Side chain by side chain: a minibinder against CRP

The starting design is a 64-residue minibinder that rests two helices and their connecting loop against CRP, the cAMP-activated global transcriptional regulator from Spirochaetota. Nothing here is measured: structures and binding effects alike are computed predictions.

Target sequence: MSLCEIAEYDPEEPIVREGELDQHFFGIMEGTVAVSVRQDNGRDVFMCSLGAGDVFGEAGFFLNIKRTATVTSQGKTVTIRMKRTEITAILCDHPIAGNKILLVTIYGLLRKLKATNHELAYERRADMDQDDVDSMVNGLLGTD

Starting binder: SAQEAKNEKTTFVMLFMLLLLEFVEDKESSRRIYEFIIRFGKEVGTPSAKKIAAKARKVYEAQQ

Structure prediction before any mutation:
Amino acid sequence: MSLCEIAEYDPEEPIVREGELDQHFFGIMEGTVAVSVRQDNGRDVFMCSLGAGDVFGEAGFFLNIKRTATVTSQGKTVTIRMKRTEITAILCDHPIAGNKILLVTIYGLLRKLKATNHELAYERRADMDQDDVDSMVNGLLGTD
Amino acid sequence: SAQEAKNEKTTFVMLFMLLLLEFVEDKESSRRIYEFIIRFGKEVGTPSAKKIAAKARKVYEAQQ
């Protein structure tokens, strides 16, 4: 039994659906997917597109929560996927390899956290002196 | 830069795929993952991406 597998999806095929318990973690090998969230009014709101080299599904994978968004294949999409139980088996039976996988996963999460903290630091700096804020904006966007 | 951020994200996924390659038992899936890592290594072209691709070749060849 393979601990990781390739899964292929046809155009407009849902890969994960909002509200379902699904513990797969996905890496996109080929193709493009759309991430959407259903609003209370029944409309689906497009959040972003992901392409080859992107990952998704980590929240359900690590937090064991229902999917927070629907991910739909745009065209033909090829993914590598892994269930949470399969990573648990790797950790039990192959702890050195499992440790490496966990370290890479931690690195990825820390990068996401660093990006989020950068955004929070910018918002907190919005209470700074207005001249300081204007100078920062001019430095980022140019004064041309 | 946006290209550097995309390259770093792609390199992370390549590394993740490399670590999982040892646990893929289906030969066709192993070949496709290996070929994917090699392709992305060429596209990104950084020293880290090339290192991952070289390691993937060794892992894949050991499975043959």

The binder's first helix lays hydrophobic side chains across target strand residues Met29, Gly53 and Ile80 and the target helix carrying Ile101 and Val104. Its loop meets target Leu3 and His94, and its second helix covers target Ile6. Each step alters the best design so far, the incumbent, and is compared with it. Residues belong to the binder unless marked as the target's.

Problem: Phe40, in the second helix, only grazes target Met29. What does Phe40 to Leu do?

Solution: The change is predicted to be neutral, and the incumbent stays. Leu40 finds no lasting contact, so the ring probably contributes little here.

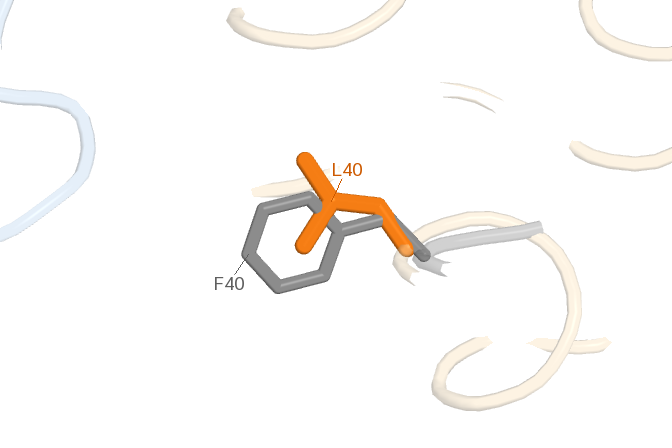
Phe40 to Leu, with the old side chain gray and the new one orange; target residues, blue in close-ups, are too distant to appear here. Dashes in these pictures mark polar contacts in a single prediction; some don't hold up in repeat predictions, and the text doesn't count them.

Problem: Arg32 lies against target Ile6 and forms a salt bridge with target Glu8. What about Arg32 to Lys, together with Phe40 to Arg?

Solution: This pair is also predicted to be neutral and is set aside. Lys32 keeps the positive charge and both contacts, while Arg40 merely brushes target Glu30.

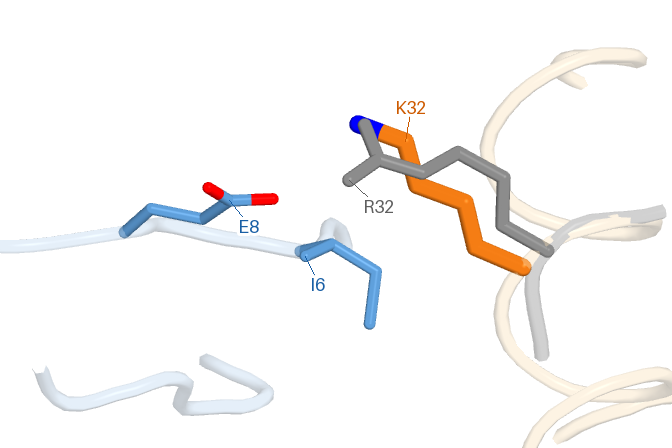
Arg32 to Lys beside target Ile6 and Glu8.

Problem: In the first helix, Lys9 pairs with target Asp54, Phe12 covers target Val104 and Gly108, and Val13 touches target Gly53. What follows from Lys9 to Arg, Phe12 to Asn and Val13 to Phe?

Solution: The set is predicted to be strongly beneficial and becomes the incumbent. Arg9 keeps the salt bridge, Asn12 hydrogen-bonds to the backbone of target Val104, and Phe13 spreads over target Gly27, Gly53, Val55 and Ile80. Lys6 and Thr10 gain contacts too. Glycines have no side chain and plausibly leave room for a ring, but this step cannot credit any one change.

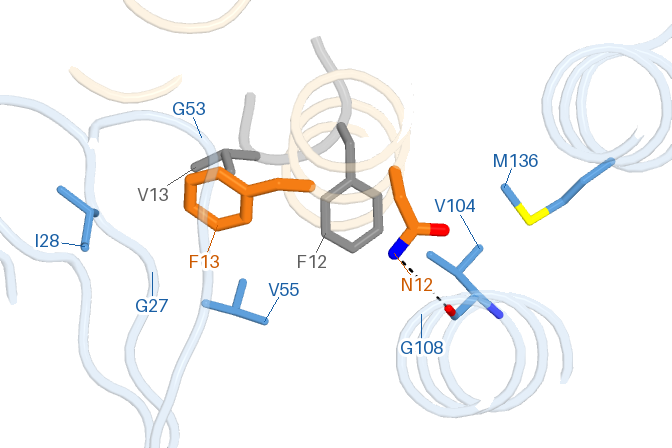
Val13 to Phe and Phe12 to Asn, with target Gly27, Gly53, Val55 and Val104.

Problem: Leu19 sits against the target helix at Lys100 and Ile101, and Ser29 skims target Ile6. How do Leu19 to Ala and Ser29 to Phe fare?

Solution: They are predicted to be strongly deleterious and are dropped. The binder shifts, putting Ala19 on target Ile96 and Ala97, and Phe29 on target Cys4, Glu5, Ile6 and Ile80. Lost leucine packing or crowding by the ring could be responsible.

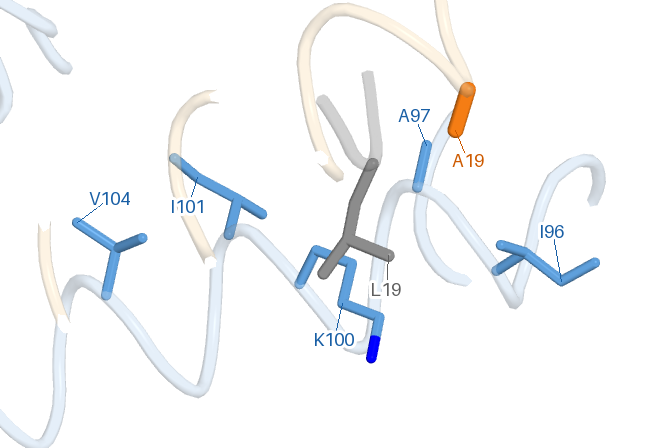
Leu19 to Ala, with target Ile96, Ala97, Lys100, Ile101 and Val104.

Problem: Phe16 nestles among target Phe25, Met82 and Ile101. What is the effect of Phe16 to Val?

Solution: The predicted effect is deleterious, so Phe16 stays. The binder moves, and Val16 touches target Val104 instead. Valine is probably too short to reach into the hydrophobic cluster.

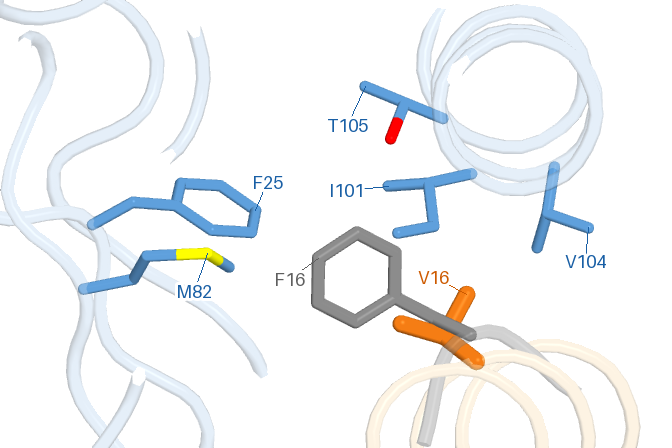
Phe16 to Val, with target Phe25, Met82, Ile101 and Val104.

Problem: In the loop, Phe23 contacts target Ile90, His94 and Ala97. What comes of Phe23 to Ile?

Solution: It is predicted to be beneficial and is carried forward. Ile23 meets target Leu3, Ile90 and His94, while Leu20 regains contact with target Ile80. A smaller hydrophobic group may let this end settle more snugly.

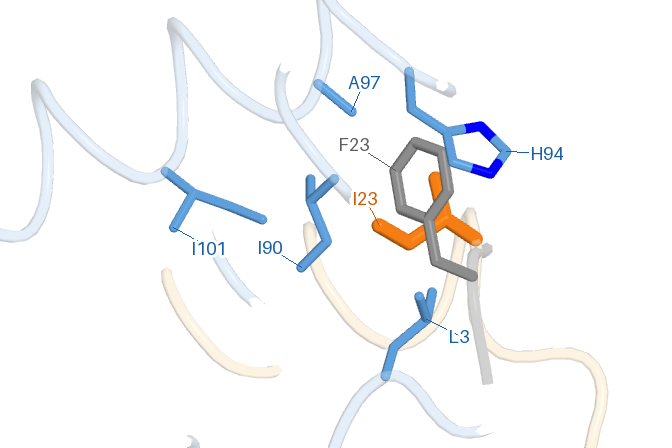
Phe23 to Ile, with target Leu3, Ile90, His94 and Ala97.

Problem: Asn12 bonds to the backbone of target Val104, and Val24 lightly touches target Leu3 and Cys4. What happens with Asn12 to Arg and Val24 to Thr?

Solution: The pair is predicted to be deleterious and is not kept. Arg12 trades the hydrogen bond for contact with target Tyr107, Gly108 and Arg111, where the neighboring positive charges may repel. Thr24 only grazes target Leu3.

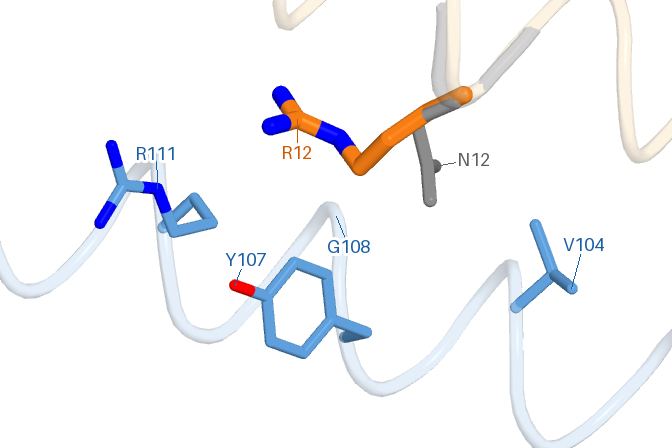
Asn12 to Arg, with target Val104, Tyr107, Gly108 and Arg111.

Problem: Phe13 covers the patch around target Gly27 and Gly53, and Leu19 leans on target Lys100 and Ile101. What about Phe13 to Asp with Leu19 to Ala?

Solution: The prediction is strongly deleterious, and the incumbent stands. No reliable binding arrangement emerges. Burying a carboxylate on a nonpolar patch is likely costly, though trimming Leu19 may also contribute.

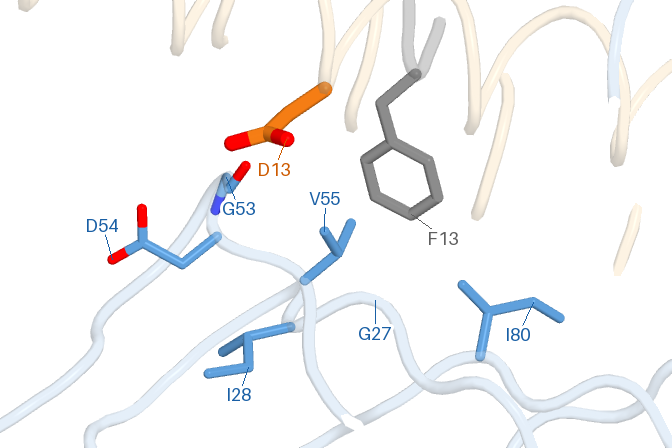
Phe13 to Asp, with target Gly27, Gly53, Asp54 and Val55.

Problem: Arg9 pairs with target Asp54, Phe16 touches target Phe25 and Ile101, and Arg32 pairs with target Glu8. What do Arg9 to Lys, Phe16 to Trp and Arg32 to Lys do?

Solution: Together they are predicted to be neutral, leaving the incumbent in place. Trp16 adds packing and a hydrogen bond to target Thr105, and Lys9 keeps its salt bridge, but those at positions 6 and 32 disappear. Gains and losses may cancel.

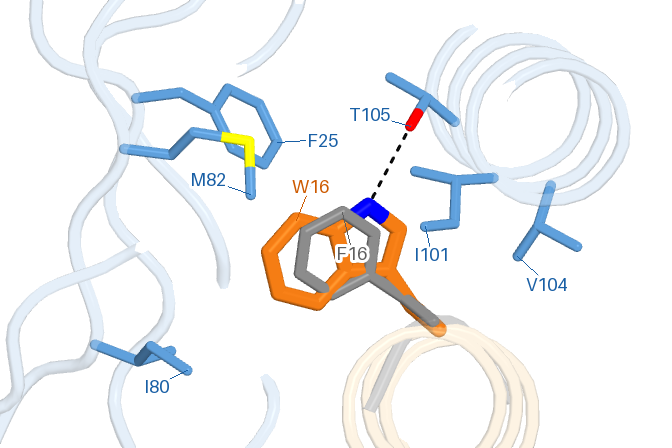
Phe16 to Trp, with target Phe25, Met82, Ile101 and Thr105.

Problem: Asn12 bonds to target Val104, Met17 spans target Met29 and Ile80, and Phe40 now rests on target Ala52. How do Asn12 to Phe, Met17 to Ile and Phe40 to Trp compare?

Solution: This step is predicted to be strongly deleterious and is discarded. Phe12 touches target Tyr107 and Val133, Ile17 loses target Met29, and Trp40 stays on target Ala52. The missing hydrogen bond or the shorter reach at position 17 could explain it.

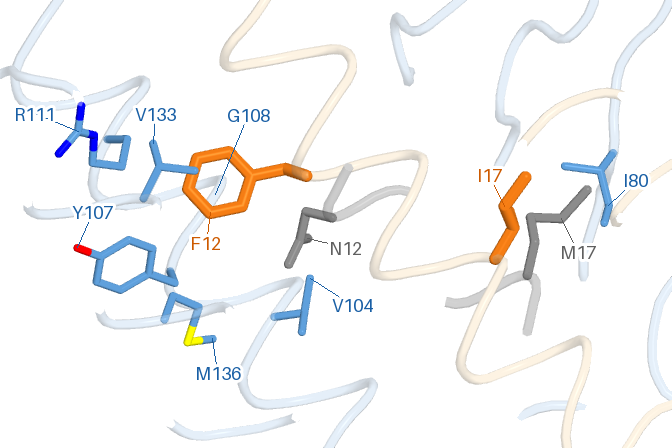
Asn12 to Phe and Met17 to Ile, with target Ile80, Val104, Tyr107 and Val133.

Problem: Lys6 bonds to the backbone of target Ala52 and pairs with target Asp54, Ile33 touches target Ile80, and Phe36 touches target Met29. What results from Lys6 to Leu, Ile33 to Val and Phe36 to Met?

Solution: A strongly deleterious effect is predicted, so none is kept. Leu6 loses hold of the target, Val33 makes only glancing contact, and Met36 remains on target Met29. Lost polar bonds and thinner packing probably outweigh a new salt bridge from Arg39 to target Glu30.

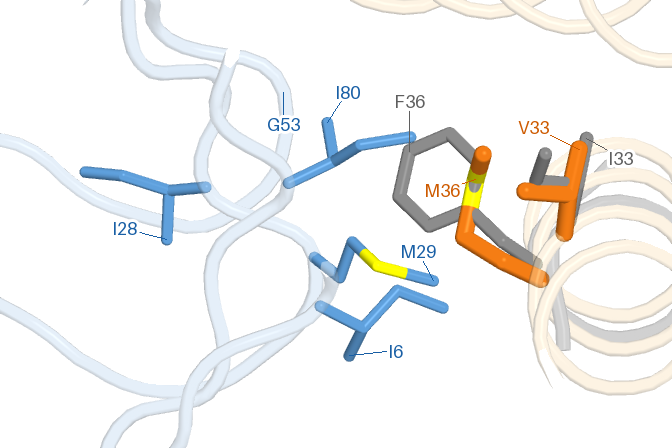
Phe36 to Met and Ile33 to Val, with target Ile6, Met29 and Ile80.

Problem: Phe13 lies over the target's glycine patch, and Arg32 pairs with target Glu8. What about Phe13 to Val and Arg32 to Glu?

Solution: They are predicted to be strongly deleterious, and the incumbent remains. The binder cannot be placed with confidence. Valine may underfill the patch, while Glu32 may repel target Glu8.

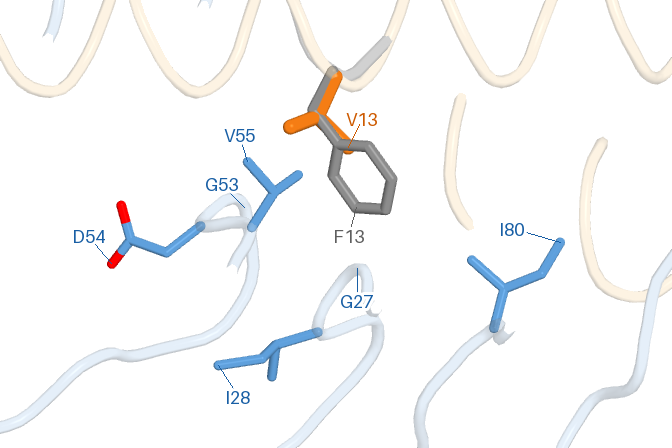
Phe13 to Val laid onto the incumbent's pose, with target Gly27, Gly53, Val55 and Ile80.

Problem: The binder's own Glu8 forms a salt bridge with target Arg111, and Glu25 skims target Met1. What do Glu8 to Ala and Glu25 to Val change?

Solution: The result is predicted to be neutral, and neither is adopted. Ala8 scarcely reaches target Arg111 and Val25 has no stable partner, suggesting that this salt bridge is dispensable.

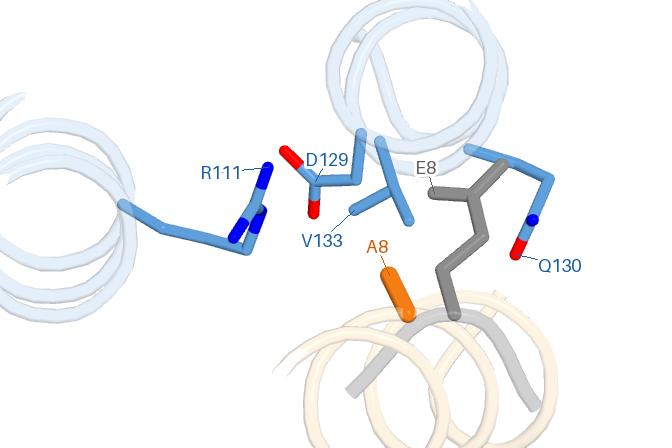
Binder Glu8 to Ala, with target Arg111, Asp129, Gln130 and Val133.

Problem: Met17 spans target Met29 and Ile80. What does Met17 to Ile do alone?

Solution: It is predicted to be strongly deleterious, so methionine stays. Ile17 holds only target Ile80, the binder shifts, and Phe13 loses that same residue. A long, flexible side chain seems to fit better than one branched near the backbone, which could also account for the earlier combination containing Ile17.

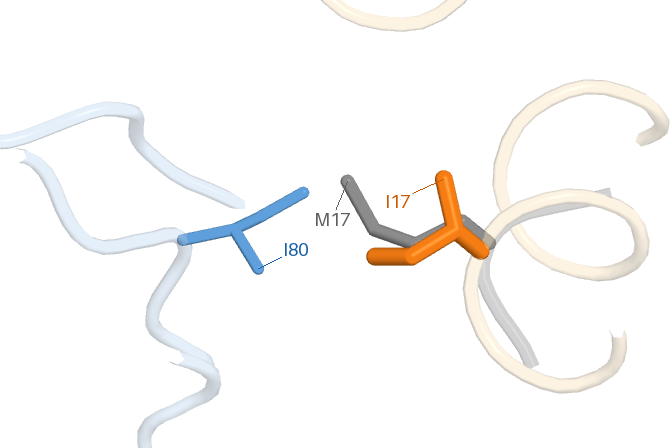
Met17 to Ile beside target Ile80.

Problem: Phe13 contacts target Gly27, Ile28, Gly53, Val55 and Ile80. How does Phe13 to Leu fare?

Solution: The swap is predicted to be neutral, and Phe13 is retained. Leu13 still covers target Gly27, Gly53 and Val55, so sufficient nonpolar bulk appears to matter more than aromaticity.

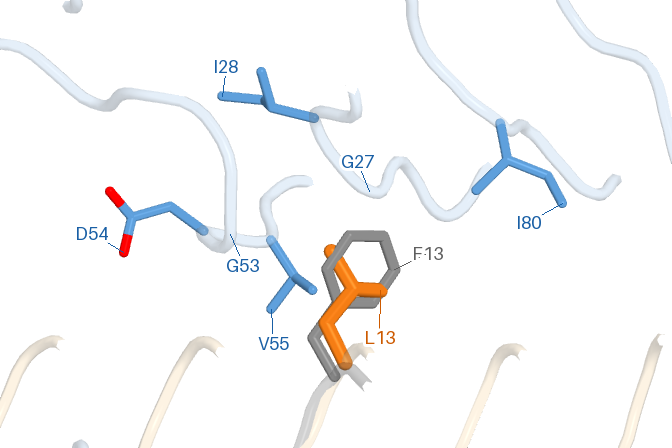
Phe13 to Leu, with target Gly27, Ile28, Gly53, Val55 and Ile80.

Problem: On that same patch, what does Phe13 to Tyr do?

Solution: Tyrosine is predicted to be strongly deleterious and is rejected. It hydrogen-bonds to the backbone of target Gly27 and Ile28, but Lys6, Thr10 and Leu20 lose packing. The new bonds may not repay the cost of stripping water from the hydroxyl and making room for it.

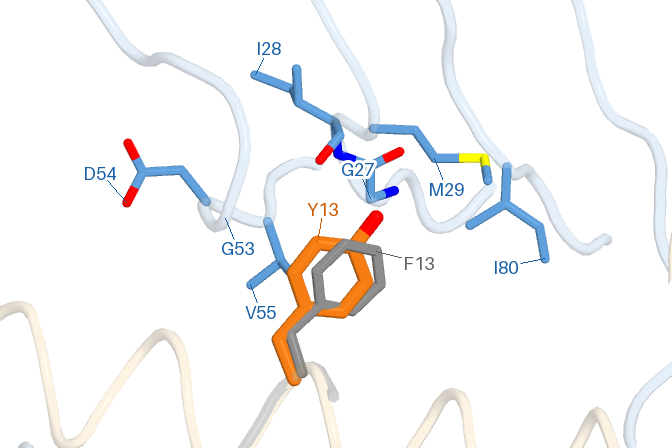
Phe13 to Tyr, with target Gly27, Ile28, Gly53 and Val55.

Problem: Lys6 engages target Ala52 and Asp54, and Ile23 touches target Leu3, Ile90 and His94. What follows from Lys6 to Leu and Ile23 to Leu?

Solution: The pair is predicted to be deleterious, and the incumbent holds. Leu23 keeps those contacts and adds target Ala97, whereas Leu6 disengages. Losing lysine's polar bonds is the likelier cause, though it is not isolated.

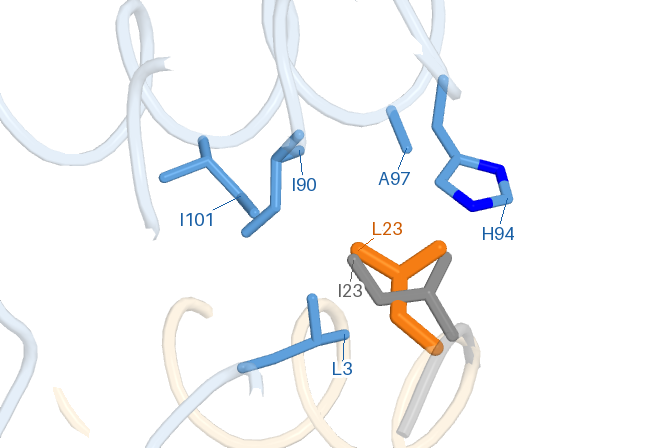
Ile23 to Leu, with target Leu3, Ile90, His94 and Ala97.

Problem: Thr10 touches target Gly53, Asn12 bonds to target Val104, and Arg32 pairs with target Glu8. What about Thr10 to Leu, Asn12 to Ser and Arg32 to Phe?

Solution: These are predicted to be deleterious and are left behind. In a shifted pose, Leu10 stays on target Gly53, Ser12 only brushes the target helix, and Phe32 rests on target Ile6. The loss of polar bonds at positions 6, 12 and 32 may be the cost.

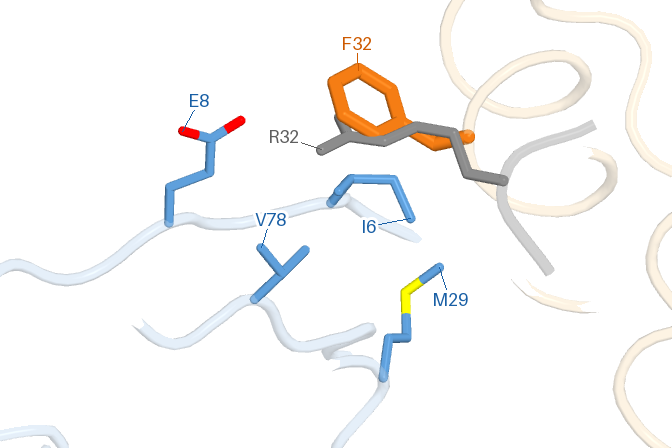
Arg32 to Phe, with target Ile6, Glu8, Met29 and Val78.

Problem: Ile23 sits among target Leu3, Ile90 and His94, and Ser29 hardly reaches target Ile6. What do Ile23 to Pro and Ser29 to Ile do?

Solution: They are predicted to be beneficial and give a new incumbent. Pro23 keeps target Leu3 and His94, and Ile29 settles on target Cys4 and Ile6. The binder shifts, bringing its Glu8 and Arg9 onto target Tyr107 while Lys6 lets go. Proline may stiffen the loop and isoleucine may add useful packing, but their shares are unknown.

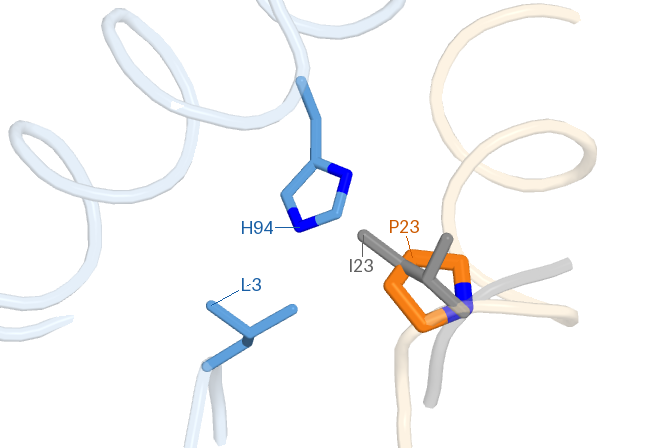
Ile23 to Pro beside target Leu3 and His94.

This incumbent is the best design overall, with a confidently modelled interface and a large predicted improvement over the start. It carries Lys9 to Arg, Phe12 to Asn, Val13 to Phe, Phe23 to Pro and Ser29 to Ile.

Final binder: SAQEAKNERTTNFMLFMLLLLEPVEDKEISRRIYEFIIRFGKEVGTPSAKKIAAKARKVYEAQQ

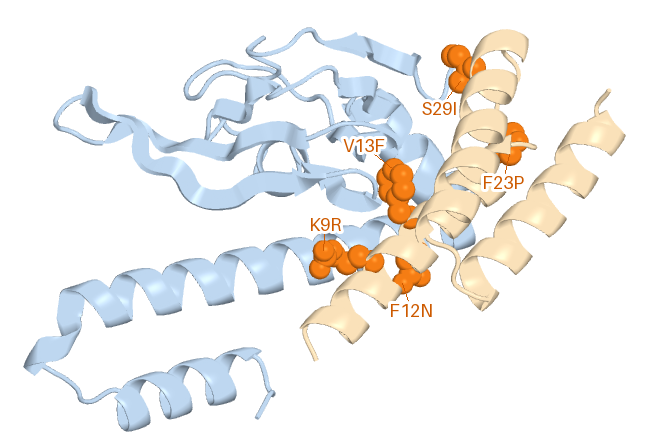
The final complex, with the target pale blue, the binder pale orange and side chains that differ from the start as orange spheres.

Against this target, the predictions favor a hydrophobic core on the first helix: Phe or Leu at 13 over the target's glycines, a large aromatic at 16, and Met at 17 reaching target Met29. They disfavor Tyr13, Val16 and Ile17 individually, and combinations containing Asp13, Ala19 or Leu6. In the loop they prefer Ile to Phe at 23, and Pro23 paired with Ile29 in the second helix is better still.

Around that core, the evidence comes from combined changes and is less certain. The favored designs keep Leu19 against the target helix, Asn at 12, and positive side chains at 9 and 32 facing target Asp54 and Glu8. They avoid arginine at 12 beside target Arg111, and an acid at 32 beside target Glu8.